The target is YwiB, a beta-barrel protein from Paenibacillus, and its binding site poses a problem of mixed chemistry. Methionine, leucine, valine and tyrosine side chains lie across its strands, among several glutamates and an arginine. A partner has to cover the nonpolar surface while compensating any polar groups that it cuts off from water. Here the partner is a 67-residue minibinder, which approaches with its strands, a loop and a helix.

Target sequence: MSNKKNVRIRITSVAGQESIIQEARGELYIREGKVYVLYQETSEEMGSTSTMVKAGPEELKITRKGQVGSEQTFVAGHSRTGWYRMPQGSLPMETRTRTYVRNLQDGIGVIDWSYDLYVGEEHAGLYILSLTIQEDVR

Starting binder sequence: MNQRLFSVVEDGILILYFRDGDNAAEPARIDLKTEEVYFAFKYMSEDMKRDFASVARQFARRYRRAQ

Predicted complex (target, then binder):
């Protein structure tokens, strides 16, 4: 509860020849060996949506709540079922995580992971991600 | 029991549908001539758009091969 830090984050997501780069400011918490980052989405297409990143030693979970809803879980060498919220119900998807590496000191540093995404029986792509977390001393 | 992803082609447009029980949603459409992808939902993340665009393109490729 009391170990709250202001942080700046950068997320790079690569799929084939396309990349998405996102930067945000948020709050970081550390509890029981897990690092939590909470931030508000600022793009118009996200509306009022908050994102929580929960980075454990072997499991990464990313949850969005608000006008965009989703949850994805990543465990290297394993498949996990996540979902996207649709107006008519939740669309399940499967992450097959290839790599997950957490290089953090007191929550600051870099998280790298990669996975294949399946929507139903369809392979949507192979995605490679990097999350950088820096203290925001302002 | 399982959710179902399918497509319908109307007037040169492939419409991607997702059915969950009695409900259906259309996460994406693709113009079969121009290959432009369109999204009907007001709020959608960039990664969600990328995912559905990839799936829509796969359905379009399969449709073309079957012609």
């Amino acid at each position: 509860m009391s170990n709250k830090k202001n942080v700046r984050i950068r997320i790079t997501s690569v799929a084939g020849q396309e990349s998405i780069i996102q930067e945000a400011r948020g709050e970081l918490y550390i509890r029981e060996g897990k690092v939590y980052v909470l931030y508000q989405e600022t793009s118009e297409e996200m509306g009022s949506t908050s994102t929580m990143v929960k980075a454990g030693p072997e499991e990464l979970k990313i949850t969005r709540k608000g006008q965009v809803g989703s949850e994805q879980t990543f465990v290297a060498g394993h498949s996990r079922t996540g979902w996207y919220r649709m107006p008519q119900g939740s669309l399940p998807m499967e992450t097959r995580t290839r790599t997950y590496v957490r290089n953090l000191q007191d929550g600051i540093g870099v998280i790298d992971w990669s996975y294949d995404l399946y929507v139903g029986e369809e392979h949507a792509g192979l995605y490679i991600l990097s999350l950088t977390i820096q203290e925001d001393v302002r | 029991m399982n959710q179902r992803l399918f497509s319908v082609v109307e007037d040169g447009i492939l419409i991607l549908y997702f059915r969950d029980g009695d409900n259906a949603a259309e996460p994406a459409r693709i113009d079969l001539k121009t290959e432009e992808v369109y999204f009907a939902f007001k709020y959608m993340s960039e990664d969600m758009k990328r995912d559905f665009a990839s799936v829509a393109r796969q359905f379009a490729r399969r449709y073309r091969r079957a012609q």

All structures and binding effects below are computed estimates that only experiment could confirm. Each step applies two mutations to the best design so far and ranks the variant against it.

## Step 1: A24Y/R50I

With A24Y/R50I, the binder is predicted to grip the target worse. Arg50, on the binder's helix, hydrogen-bonds to target Ser13 and lies against Ala15 and Tyr127. Isoleucine gives these up for a contact with target Ile20. On the binder's third strand, residue 24 only grazes target Gln88, whether alanine or tyrosine. The loss of arginine's reach and hydrogen bond is therefore the likelier cause, and the starting design stays.

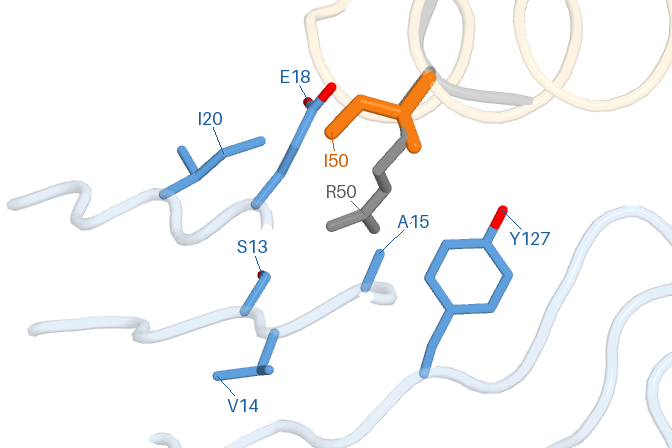
R50I is shown near target Ser13, Ala15, Ile20 and Tyr127, with the old side chain gray, the new one orange and target residues blue. In every panel, a dashed line is a polar contact in that particular model; the text follows the consensus of the predictions, so the two can differ.

## Step 2: M1S/V55L

The prediction for M1S/V55L is an improvement. Binder Val55, on the helix, touches target Glu122 and Ala124. Leucine keeps both and extends to target Val119, while binder Leu5 gains contact with Glu122. Residue 1 makes no lasting contact in either form, so the benefit probably comes from leucine covering more nonpolar surface. Both mutations are carried forward.

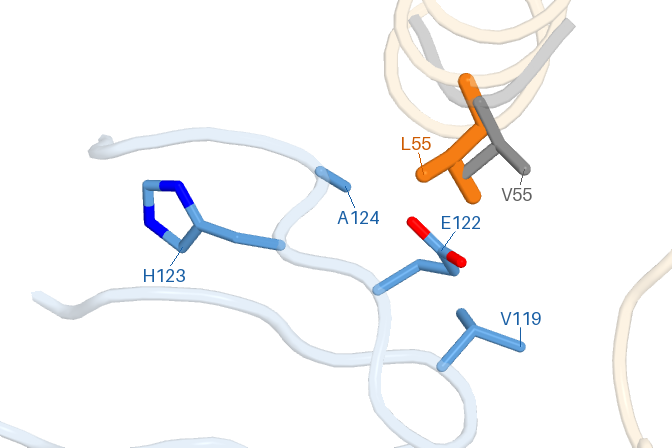
V55L is shown with target Val119, Glu122, His123 and Ala124.

## Step 3: L5E/S54K

Relative to the best design so far, L5E/S54K makes the predicted interaction far weaker. Leu5, on the binder's first strand, rests against target Val119 and Glu122, and the binder's helical Ser54 hydrogen-bonds to the backbone of target Ala124. The variant cannot be placed reliably, so its contacts are unknown. Repulsion between the new glutamate and target Glu122 is plausible, although the lysine may contribute. Neither mutation is kept.

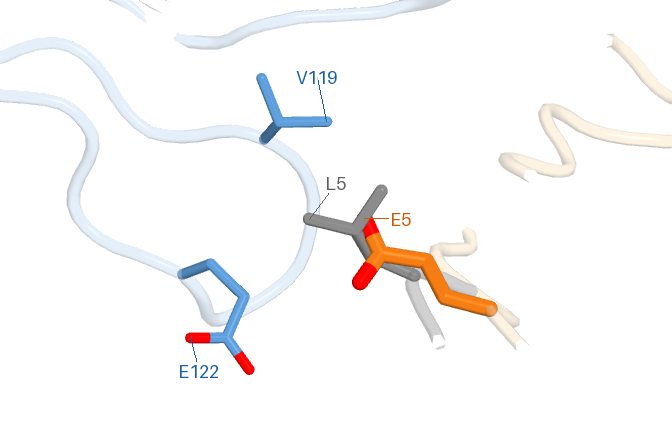
L5E, laid onto the earlier design's pose, is shown with target Val119 and Glu122.

## Step 4: L5V/M44Y

Modelled engagement of the target by the L5V/M44Y variant wanes. Binder Val5 still meets target Val119 and Glu122. In the binder's loop, Tyr44 keeps the main-chain hydrogen bond that methionine makes with target Glu45. Binder Phe18 loses touch with target Pro92, but the contacts offer no clear explanation. The pair is dropped.

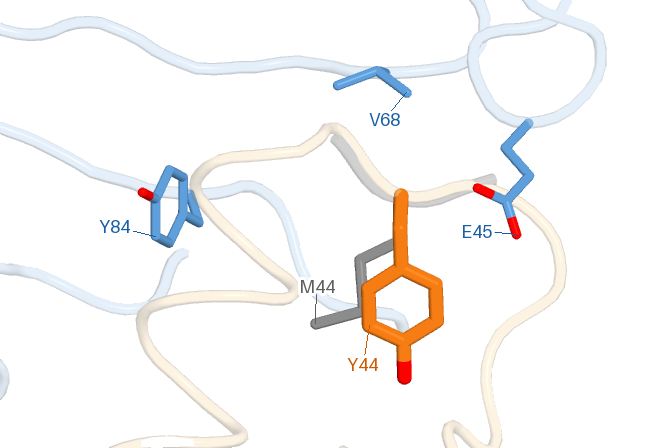
M44Y is shown with target Glu45, Val68 and Tyr84.

## Step 5: F41L/R50K

Predicted affinity after F41L/R50K is greatly reduced. In the binder's loop, Leu41 preserves phenylalanine's contacts with target Met86 and Pro87 and adds Tyr84. Binder Lys50 forms a salt bridge with target Glu18 but abandons Ser13, Ala15 and Tyr127. The salt bridge from binder Asp47 to target Arg64 also disappears, as does the hydrogen bond from binder Ser54. Positive charge alone seems not to replace arginine, whose flat guanidinium group can both stack and donate hydrogen bonds. The variant is set aside.

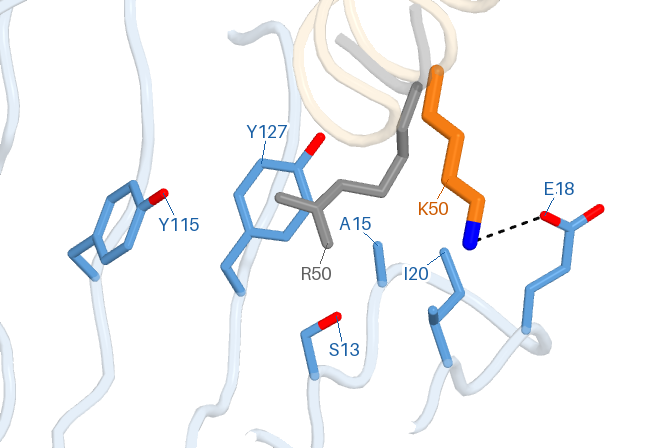
R50K is shown with target Ser13, Ala15, Glu18 and Tyr127.

## Step 6: K42R/R50E

With K42R/R50E, the binder is expected to grip the target far worse. Binder Lys42, in the loop, only skims target Glu45, whereas binder Arg50 engages target Ser13, Ala15 and Tyr127. No dependable arrangement emerges for the variant. A reasonable inference is that glutamate forfeits arginine's contacts and brings negative charge near target Glu18. Neither mutation is retained.

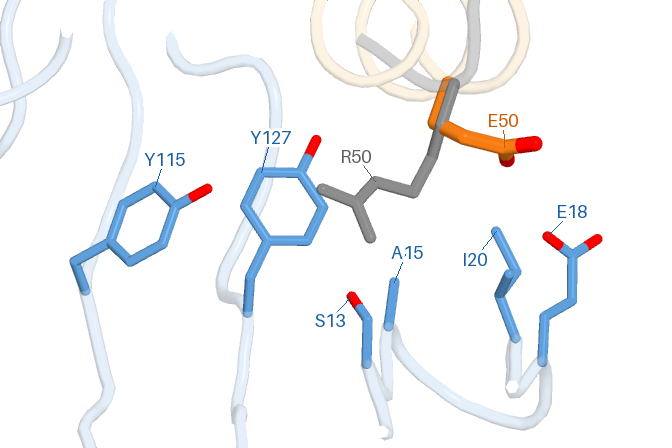
R50E, laid onto the earlier design's pose, is shown with target Ser13, Ala15, Glu18 and Tyr127.

## Step 7: A25I/D51A

In sum, A25I/D51A is a computed improvement. On the binder's third strand, Ala25 touches only target Met86, while isoleucine also reaches Gln88, Gly89 and Leu91. On the helix, binder Asp51 lies against target Leu117 and Tyr127 and hydrogen-bonds to the latter. Alanine gives up that packing but bonds to Tyr127 through the backbone.

Wider nonpolar coverage could explain the gain, as could removing a carboxylate from greasy surroundings, where shedding water is costly. The two effects cannot be separated, and both mutations are carried forward.

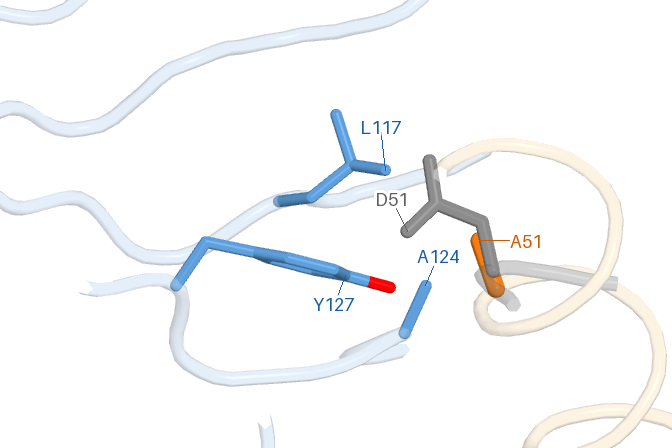
D51A is shown with target Leu117, Ala124 and Tyr127.

## Step 8: F18L/M48L

Compared with the best design so far, F18L/M48L weakens the modelled interaction. Phe18, on the binder's second strand, spans target Leu91, Pro92 and Val119, and leucine misses Pro92. Met48, on the binder's helix, reaches target Tyr84 and Met93, and leucine misses Met93. Binder Ile25 also loses much of its packing. Both replacements remain hydrophobic, which suggests that shape and reach matter here. Neither is adopted.

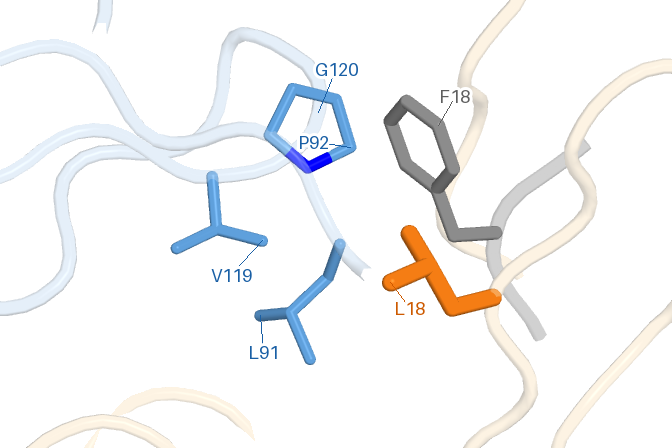
F18L is shown with target Leu91, Pro92, Val119 and Gly120.

## Step 9: L5S/E46I

Predicted engagement by the L5S/E46I variant persists about unchanged. Binder Ser5 trades leucine's packing against target Val119 and Glu122 for a hydrogen bond to Glu122. At the start of the binder's helix, Ile46 keeps the contact with target Ile20 and removes a negative charge from beside target Glu45. The mutations may each be neutral or may offset one another, and they are not kept.

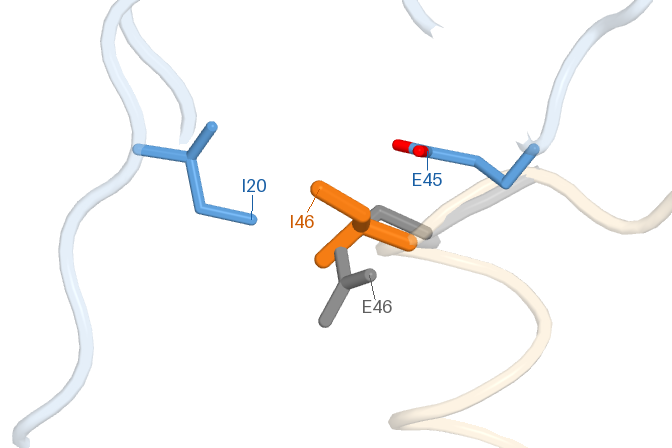
E46I is shown with target Ile20 and Glu45.

## Step 10: S45I/Q58S

Computed affinity after S45I/Q58S is essentially unchanged. In the binder's loop, Ile45 retains serine's contact with target Met46 and its backbone hydrogen bond to Tyr84, and adds packing against Arg64, Val68 and Tyr84. On the helix, shortening binder Gln58 to serine removes a hydrogen bond to the backbone of target His123. A gain and a loss may cancel. The best design so far stands.

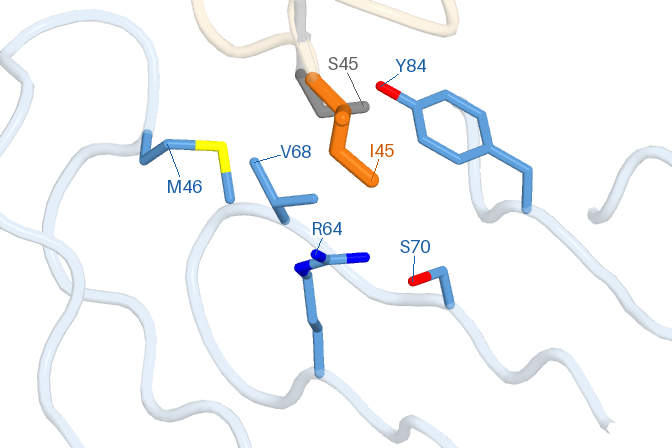
S45I is shown with target Met46, Arg64, Val68 and Tyr84.

## Step 11: M48V/F52D

With M48V/F52D, the binder's predicted grip is far worse. Binder Met48 and Phe52, a helical turn apart, together cover target Tyr84, Met93 and Leu91. The variant has no trustworthy placement, so only general chemistry offers a reason: valine is shorter and less suited to a helix, and aspartate would press a charge against a leucine. Either could be responsible, and both are discarded.

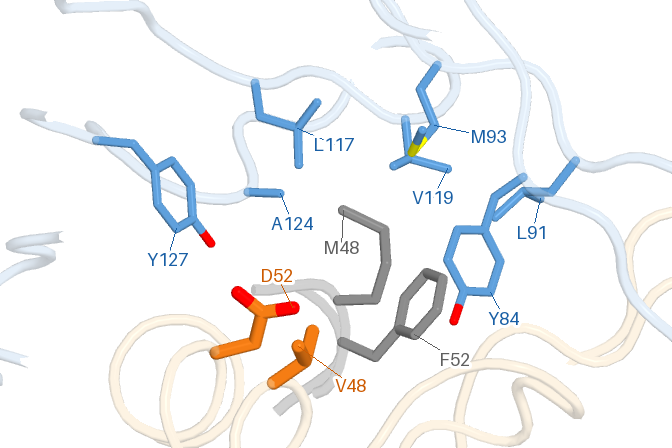
M48V/F52D, laid onto the earlier design's pose, is shown with target Tyr84, Leu91, Met93 and Leu117.

## Step 12: P27Y/F41G

The prediction for P27Y/F41G is a neutral change. Glycine removes the contacts of binder Phe41 with target Met86, Pro87 and Gln88. On the binder's third strand, Tyr27 settles against target Met86, which proline only brushes. Either the new ring compensates for the old one, or the ring at position 41 contributes little. The pair is not carried forward.

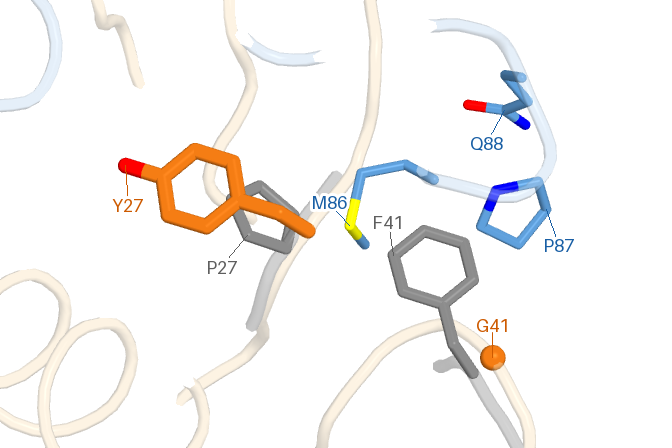
P27Y/F41G is shown with target Met86, Pro87 and Gln88.

## Step 13: F41N/Y43D

Against the best design so far, F41N/Y43D makes the computed interaction neither stronger nor weaker. Binder Asn41 still touches target Met86 and Pro87, though not Gln88. Binder Asp43 keeps tyrosine's hydrogen bond to target Gln67 but loses Gly47, and the main-chain bond between binder Met44 and target Glu45 lapses. This binder loop appears to tolerate small polar residues in place of its aromatic ones. The design stays as it is.

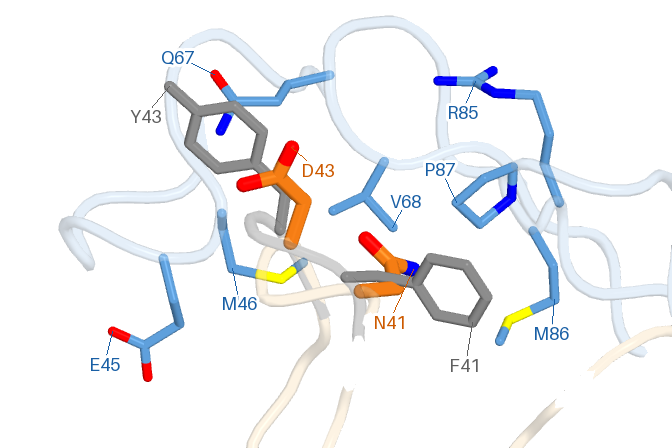
F41N/Y43D is shown with target Glu45, Gln67, Met86 and Pro87.

## Step 14: M44K/D47R

Modelled engagement by the M44K/D47R variant holds about steady. Binder Lys44 keeps the main-chain bond to target Glu45 and adds a salt bridge to it, but loses methionine's contact with Tyr84. On the helix, binder Arg47 extends aspartate's contact with target Tyr127 to Ser13 and Leu129, while approaching the like charge of target Arg64. That repulsion may offset the added attractions. Neither mutation is kept.

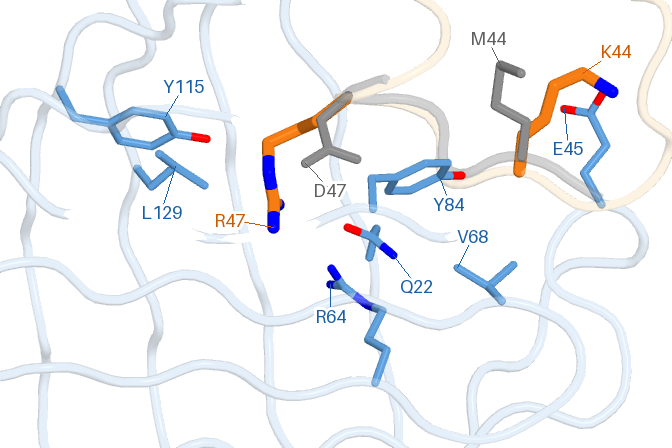
M44K/D47R is shown with target Glu45, Arg64, Tyr84 and Leu129.

## Step 15: Y43N/D47Y

Expected affinity after Y43N/D47Y is reduced. Binder Asn43 leaves target Gly47 and Gln67 to hydrogen-bond with the backbone of target Glu45, and binder Met44 loses its own bond there. Binder Tyr47 meets target Ser13 and Ile20 instead of Tyr127. Because the Met44 bond also lapses in step 13 without a net penalty, departure from Gln67 or Tyr127 is the more likely cost. The variant is dropped.

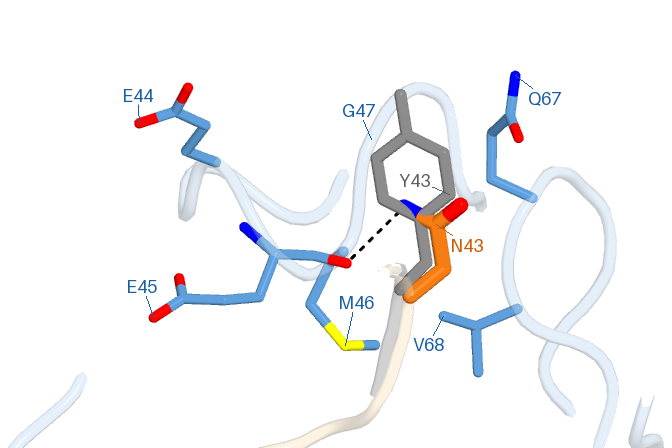
Y43N is shown with target Glu45, Gly47 and Gln67.

## Step 16: P27L/F41Q

With P27L/F41Q, the binder is predicted to grip the target better. Where binder Pro27 hardly reaches target Met86, leucine rests on target Leu91, taking over that contact from binder Ile25. Binder Gln41 stays against target Met86 and Pro87 but lets go of Gln88, and binder Asp47 regains its salt bridge with target Arg64. Better coverage of Leu91 is a plausible reason, though neither mutation is tested alone. Both are carried forward.

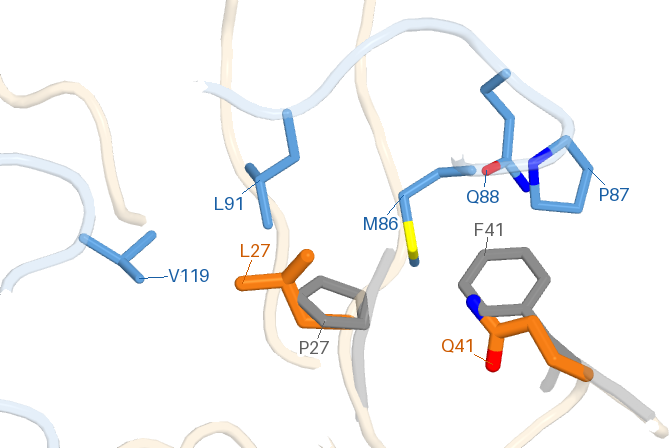
P27L/F41Q is shown with target Met86, Pro87, Gln88 and Leu91.

## Step 17: R50Y/R62K

In sum, R50Y/R62K is computed to be a neutral change. In the best design so far, binder Arg50 lies on target Ala15, bonds to its backbone and pairs with Glu18. Tyrosine instead lies against target Ala15, Glu18 and Tyr127 and bonds to the backbone of Gly16. A flat group that donates a hydrogen bond may thus serve here without a charge. Farther along the helix, binder Lys62 preserves arginine's salt bridge with target Glu122. The pair is not adopted.

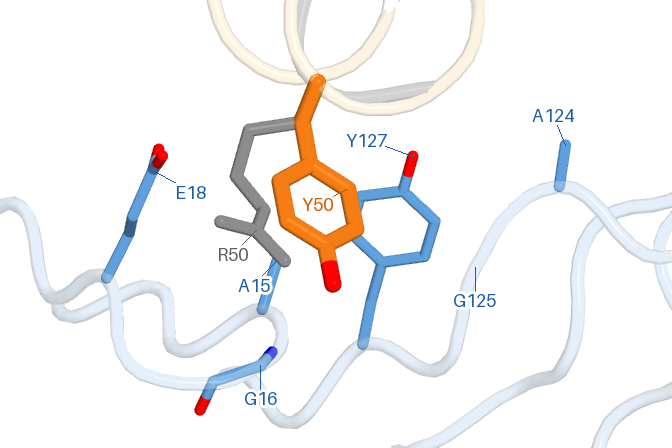
R50Y is shown with target Ala15, Gly16, Glu18 and Tyr127.

## Step 18: Q41A/S54R

Relative to the best design so far, Q41A/S54R leaves the predicted interaction about as strong. Binder Ala41 retains target Met86 but loses Pro87. Binder Arg54 exchanges serine's bond to the backbone of target Ala124 for one to His123, while leaning on Ala124. The salt bridge from binder Asp47 to target Arg64 is lost. These exchanges appear to balance, and neither mutation is kept.

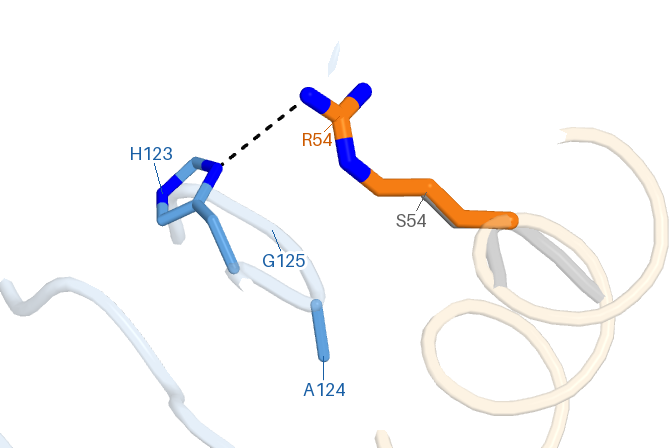
S54R is shown with target His123, Ala124 and Gly125.

## The resulting design and the target's preferences

The best design overall comes from step 16 and carries M1S/A25I/P27L/F41Q/D51A/V55L. It ranks far above the start in predicted binding, and its interface is modelled with confidence.

Final binder sequence: SNQRLFSVVEDGILILYFRDGDNAIELARIDLKTEEVYFAQKYMSEDMKRAFASLARQFARRYRRAQ

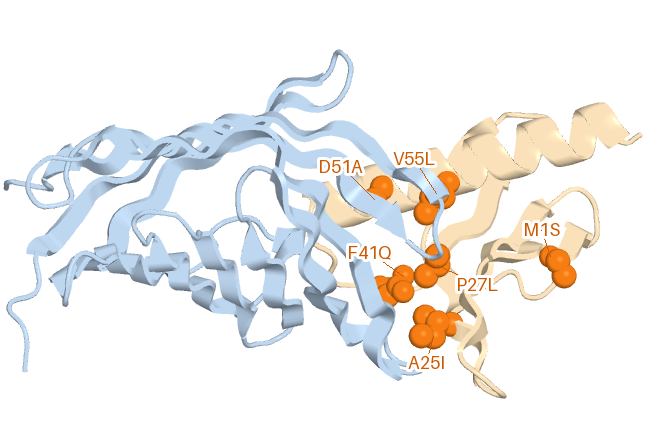
The whole final complex is shown with the target pale blue, the binder pale orange and the side chains that differ from the start as orange spheres.

Because mutations come in pairs, preferences at single positions remain inferences. The predictions chiefly favor well-fitted nonpolar cover for target Tyr84, Met86, Leu91, Pro92, Met93 and Val119. The binder supplies it with Phe18, Ile25 and Leu27 on its strands and Met48, Phe52 and Leu55 on its helix, alongside a small, uncharged Ala51.

Around this core, the predictions favor a long side chain with a flat, hydrogen-bonding end at binder position 50, either arginine or tyrosine. Arginine or lysine at binder position 62 pairs with target Glu122. The binder's loop is more permissive, with several small or polar residues tolerated at position 41, and extra contacts from positions 44 and 45 bring no net gain in the pairs tried.

The predictions argue against isoleucine, lysine or glutamate at binder position 50, and against shortening Phe18 and Met48 together. They also disfavor variants that place a carboxylate at binder position 5, beside target Glu122, or at binder position 52, against target Leu91.